An arginine sits in a short loop on our target, a long, positively charged side chain in a stretch rich in prolines and leucines. The target is a DUF1569 domain-containing protein from Gemmatimonadota, and facing it is a three-helix minibinder of 94 residues. Every structure and binding outcome I describe is computed, and none is measured.

Here is the target: MKTLFQANARDEVLRRFGQLTPQHQARWGSMNAPRMLKHIVEAMRMAVGDLYCKPKNTPLRRTPLKQLVIYWLPFPKGVPTSRELIQAEPGEWEADLAVLRQLIDRFAARESAAEWPVHPAFGSLTAKQWGILAYRHTDHHLRQFRV

And here is the starting binder: MSFEEAERELREQFREEARPLSREERRVNRRLYRVYRRAIRRLRRIAERYARLDLETEEDVRELRRILREQEEILRELEAADRNAEEAMRRLRS

The two are predicted to dock like this:
Amino acid sequence: MKTLFQANARDEVLRRFGQLTPQHQARWGSMNAPRMLKHIVEAMRMAVGDLYCKPKNTPLRRTPLKQLVIYWLPFPKGVPTSRELIQAEPGEWEADLAVLRQLIDRFAARESAAEWPVHPAFGSLTAKQWGILAYRHTDHHLRQFRV
Amino acid sequence: MSFEEAERELREQFREEARPLSREERRVNRRLYRVYRRAIRRLRRIAERYARLDLETEEDVRELRRILREQEEILRELEAADRNAEEAMRRLRS
């Protein structure tokens, strides 16, 4: 399983964001590329503890379901995404890209951290689960835009 | 975690949750367990379909949309089952 704690995985996702333009069209869903980029920025802010998202009581918090979604399943539309992750407006494209790079670096530096935020949909996650989730969520949206 | 491990872990979790329960509460617990077990098996089939997609064709994108709708339906069924079990437990506790 790829994780965002791996240097080659980080290099891969950053290269793919470098190929993305604000004019790229989504293959599914309703996001445009600027909103998708901002959404990933906000998800990474949550992952490093900069953005609080209110926990939801969902079946996804139950241990076997959270791991199955994180490891094997596509991300359900809306259910794992909190309001806090979609309400912010996009900034300038290059500024949001720069913020994303900084957040990915900060995330990677936390691999050995003892405490992690409570995910609003999944609840408590280990560092390894956060690393897998961060990669797979980012990969999902990059594929959404054919990059 | 494999789907086999997930089914085993689900069973152990529900068994542990059942330990302090009355006989009638255990029946509610067992019904909820069976809904979750069926859901995991349905999700396994979805994961197999998802693993085959390379998302290069419109057919693959259409299949992804079907998978997402089926997954969303399963999750809504689990939410409803959780609510029904909670209500049943409240009625058993006077």

That arginine is the target's Arg62, and it meets the binder's first two helices. The second helix also covers target Leu68 and Leu73, while the third runs from target Trp28 past Pro74 to Pro59. Each variant makes one substitution in the running best, which at first is the starting design.

We begin with binder Glu56 to Gln, in a loop that only grazes target Arg27. Taken alone, this variant may well bind as tightly as the running best, by prediction. Glutamine stays just as peripheral, so the negative charge probably contributes little.

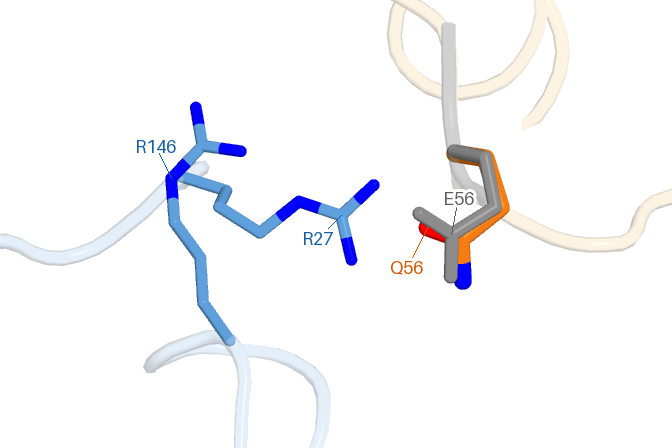
Binder Glu56 to Gln, with the old side chain gray, the new one orange, and target Arg27 and Arg146 blue. The close-ups each come from a single predicted structure, whose polar contacts are dashed; the text goes by what most predictions agree on, which may be fewer bonds.

Next is Ala6 to Leu, in the binder's first helix, where alanine rests against target Leu68. The predicted verdict is neutral for binding. Leucine reaches target Pro64, Gln67, Leu68 and Trp72, but binder Met1 loses its backbone hydrogen bond to Trp72. Gain and loss may cancel.

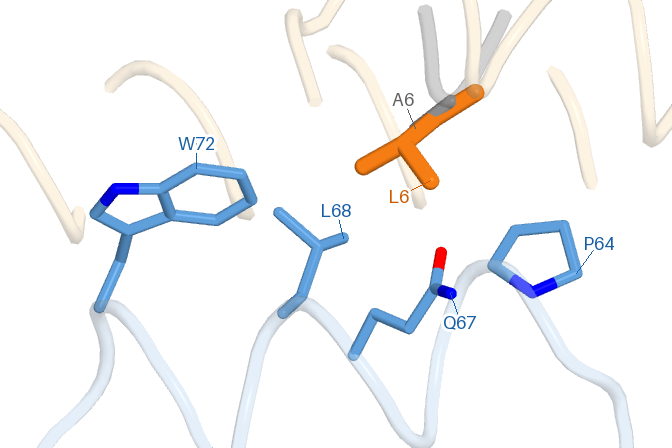
Binder Ala6 to Leu, with target Pro64, Gln67, Leu68 and Trp72.

Along the same helix, binder Gln13 lies against target Arg62 and hydrogen-bonds to it. If I had to sum up the prediction for Gln13 to Asp in a word, it'd be neutral. You might expect a salt bridge, but the shorter aspartate merely brushes target Pro64. The original hydrogen bond seems dispensable.

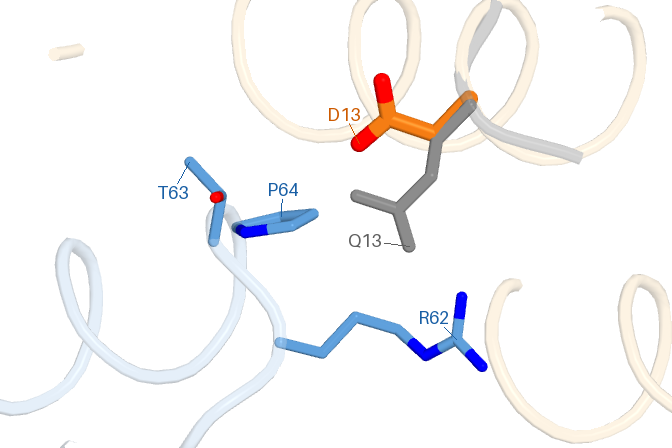
Binder Gln13 to Asp, with target Arg62, Thr63 and Pro64.

In the binder's second helix, Ile40 leans on target Leu68. With Ile40 to Gly, predicted binding weakens. Glycine hardly reaches the target, and contacts shift around it: the first helix gains some with target Thr63 and Pro64, while others with target Leu65, Leu68 and Trp72 go. Glycine probably leaves a hydrophobic gap, and it may loosen the helix too.

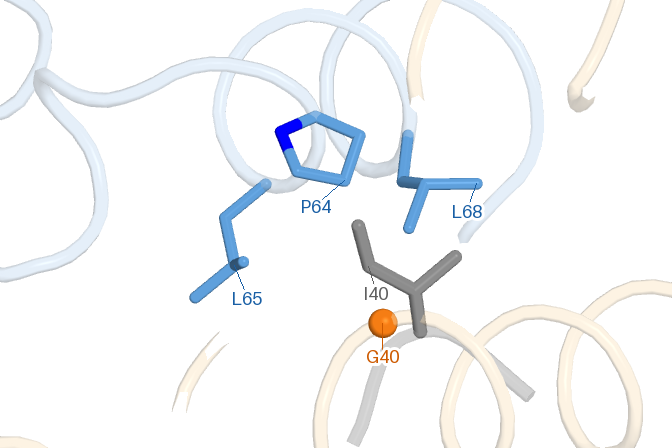
Binder Ile40 to Gly, with target Pro64, Leu65 and Leu68.

Two turns along comes binder Ala47 to Met, where alanine touches target Leu73. On its own, this variant is expected to bind about as tightly as the running best. Methionine only skims target Trp72 and Leu73, and binder Ile67 leaves target Pro74. The added length apparently finds no pocket to fill.

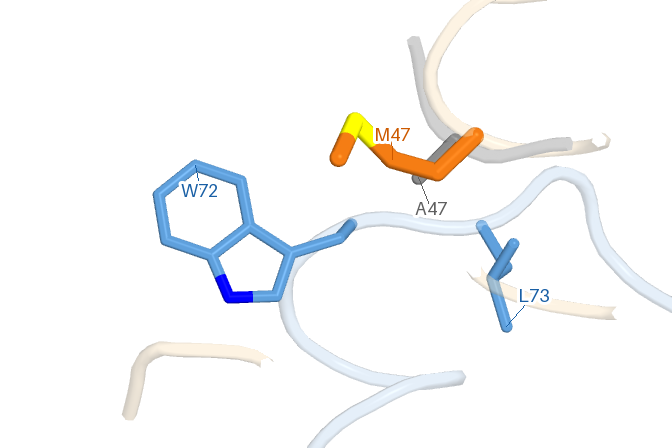
Binder Ala47 to Met, with target Trp72 and Leu73.

Now take that third-helix residue resting on target Pro74, and change binder Ile67 to Tyr. The computed verdict is neutral. Tyrosine makes no lasting contact with the target, but binder Ile46 and Gln71 both settle against Pro74, which may compensate.

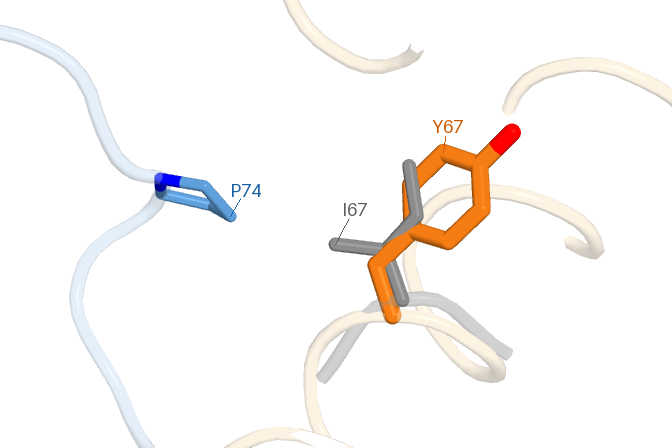
Binder Ile67 to Tyr, with target Pro74.

Back in the second helix, binder Tyr50 covers target Leu73 and Pro74. My word for Tyr50 to Ile, as modelled, is worse. Isoleucine keeps only Pro74, and binder Ile46 and Ile67 lose their contacts with this pair, though new ones appear elsewhere. A broad ring likely spans the patch better than a short, branched side chain.

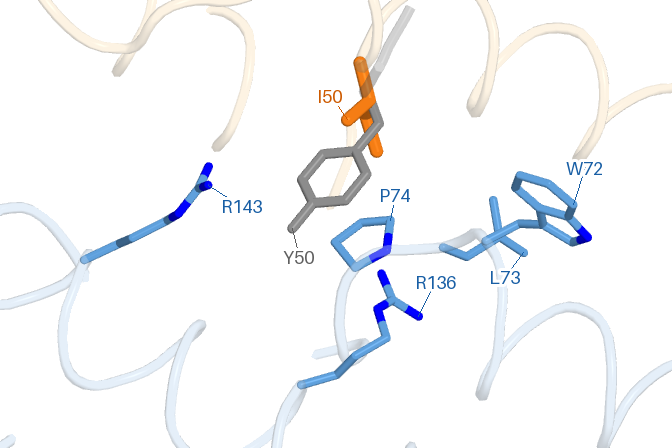
Binder Tyr50 to Ile, with target Trp72, Leu73, Pro74, Arg136 and Arg143.

Early in the third helix, binder Val61 sits against target Arg27. With Val61 to Ile, predicted binding holds steady. Isoleucine meets target Trp28 instead, and binder Arg65 loses its hydrogen bond to the backbone of Arg27. It looks like an even trade.

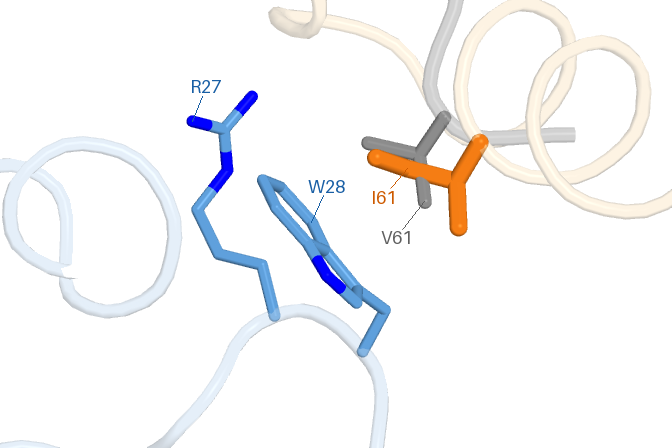
Binder Val61 to Ile, with target Arg27 and Trp28.

Consider Asp54 to Asn, in the binder loop, where aspartate lies just within reach of target Arg143. By itself, this variant is predicted to bind about as tightly as the running best. Asparagine keeps the same glancing contact, suggesting that the opposite charges do little for each other here.

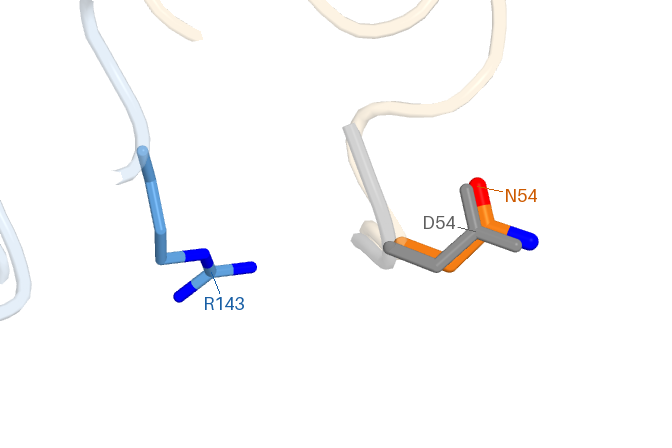
Binder Asp54 to Asn, with target Arg143.

At the same spot beside target Arg143, we have binder Asp54 to Met. The modelled verdict is neutral for binding. Methionine finds no steady partner, and a few contacts rearrange around target Thr63 to Leu65. This position seems too peripheral for its chemistry to matter much, and the starting design remains the running best.

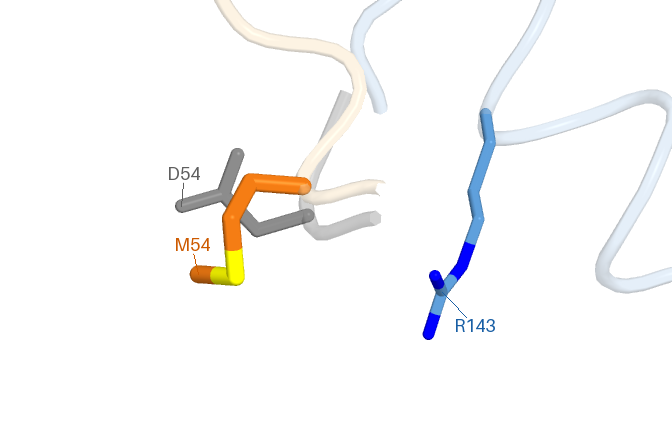
Binder Asp54 to Met, with target Arg143.

Binder Tyr36, in the second helix, lies across target Pro59, Arg62 and Leu65. In a word, the prediction for Tyr36 to Glu is better. Glutamate gives up the ring's packing and forms a salt bridge with Arg62. Binder Gln13 loses its hydrogen bond to that arginine, Phe14 its packing and Glu17 its salt bridge. In exchange, Gln13 bonds to the backbone of target Thr63, binder Glu9 touches that threonine, and binder Ala6 reaches target Pro64. My inference is that position 36 offers the arginine a better-placed negative charge, letting the first helix settle nearby. We carry Glu36 forward.

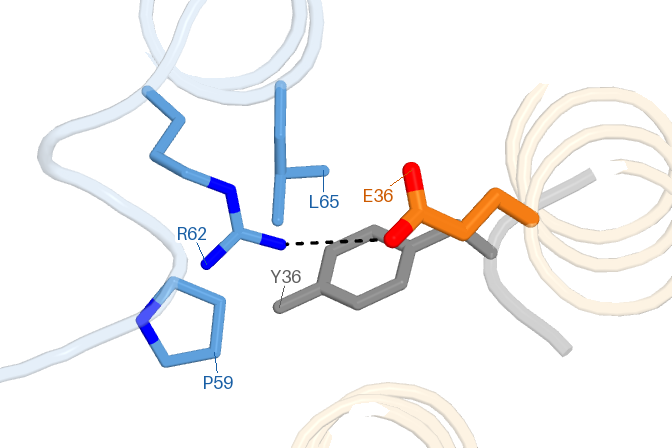
Binder Tyr36 to Glu, with target Pro59, Arg62 and Leu65.

In this running best, Leu75 of the third helix rests on target Pro76. With Leu75 to Met, computed binding weakens. Methionine contacts target Leu60 instead. Both side chains are hydrophobic, so shape is the likely issue, with branched leucine fitting against the proline better than a flexible chain does.

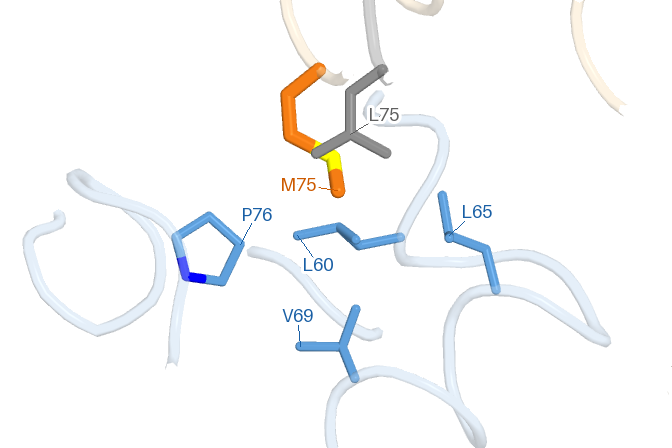
Binder Leu75 to Met, with target Leu60, Leu65, Val69 and Pro76.

One turn earlier is binder Gln71 to Leu. The glutamine hydrogen-bonds to the backbone of target Pro74 and touches Pro76. Taken alone, this variant is predicted to bind far less tightly than the running best. It cannot be placed reliably on the target, so I have no new contacts to describe. Leucine's side chain cannot make that hydrogen bond, which may be what holds the helix in register with the target loop.

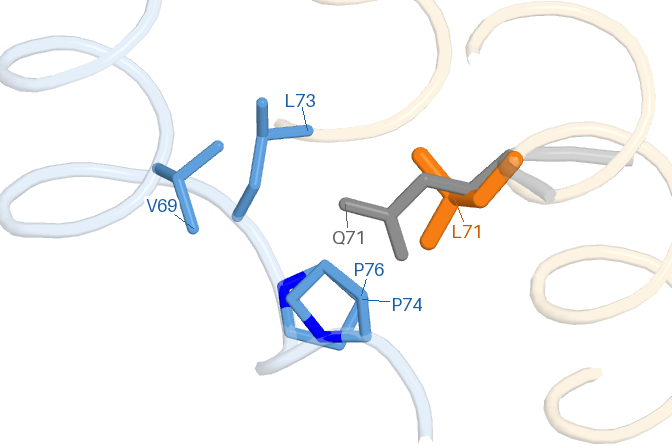
Binder Gln71 to Leu, laid onto the earlier design's pose, with target Val69, Leu73, Pro74 and Pro76.

Further along the third helix, we change binder Asp82 to Ile. In the running best, this aspartate forms a salt bridge with target Arg62. The predicted verdict is stabilizing for binding. Isoleucine nestles against target Pro59 and Arg62. With binder Glu36 already supplying a counter-charge, a second acid may be worth less than hydrophobic cover for the proline ring and the arginine's carbon chain. Ile82 joins Glu36 in the running best.

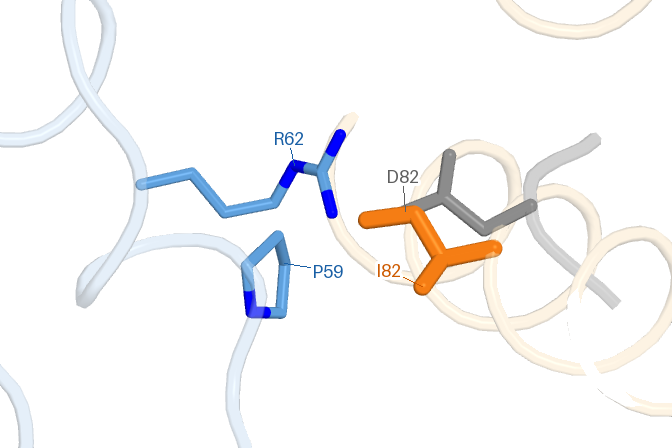
Binder Asp82 to Ile, with target Pro59 and Arg62.

Nearby on that helix, binder Glu79 also touches target Pro59. Summed up in a word, the prediction for Glu79 to Arg is worse. Arginine keeps the proline contact, while binder Leu75 loses target Leu65 and binder Glu72 gains a hydrogen bond to the backbone of target Lys77. These contacts don't clearly explain the result, though a positive charge may be unwelcome near target Arg62 and Lys77.

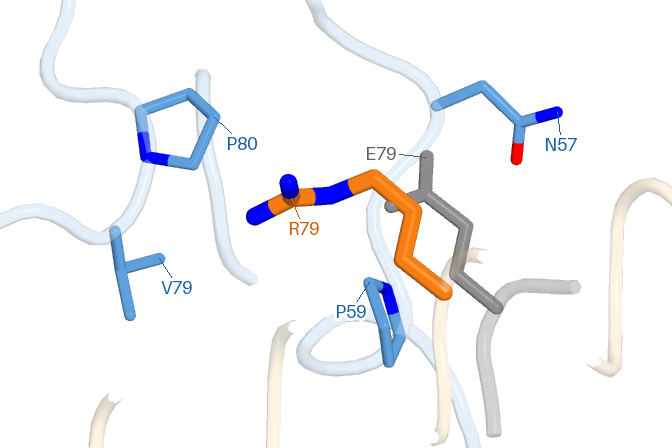
Binder Glu79 to Arg, with target Asn57, Pro59, Val79 and Pro80.

We return to binder Ile40, which now contacts target Pro64 and Leu68. With Ile40 to Phe, modelled binding holds steady. The ring keeps both partners. Binder Met1 and Ala6 shift their packing from target Pro64 to Trp72, Met1 loses its backbone hydrogen bond, and binder Glu9 gains a hydrogen bond to target Gln67. Set beside the glycine variant, this suggests that hydrophobic bulk matters here more than exact shape. Isoleucine stays.

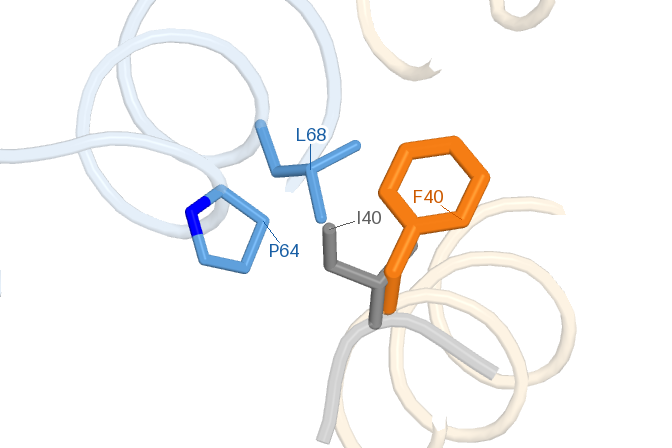
Binder Ile40 to Phe, with target Pro64 and Leu68.

The best design overall carries Tyr36 to Glu and Asp82 to Ile. It is predicted to bind better than the start, with a confidently modelled interface.

Here is its sequence: MSFEEAERELREQFREEARPLSREERRVNRRLYRVERRAIRRLRRIAERYARLDLETEEDVRELRRILREQEEILRELEAAIRNAEEAMRRLRS

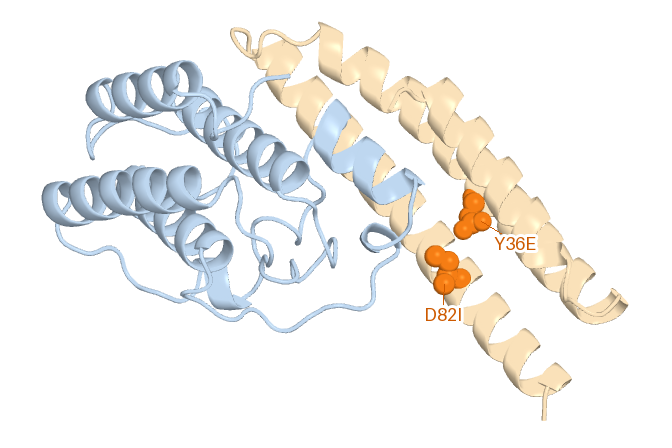
The whole final complex, with the target pale blue, the binder pale orange, and the substituted binder side chains Glu36 and Ile82 as orange spheres.

So what does this target want? The predictions favor a largely hydrophobic binder face with two well-placed polar side chains: glutamate at 36 to pair with target Arg62, and glutamine at 71 to bond to the backbone of target Pro74. Around them, they favor isoleucine at 82 over target Pro59 and Arg62, leucine at 75 against target Pro76, tyrosine at 50 across target Leu73 and Pro74, and a sizeable hydrophobic residue at 40 against target Leu68.

They are indifferent to the substitutions tried at binder positions 6, 13, 47, 54, 56, 61 and 67. They disfavor stripping the side chain from 40, swapping the ring at 50 for isoleucine, putting methionine at 75 or arginine at 79, and, above all, replacing the hydrogen-bonding glutamine at 71 with leucine.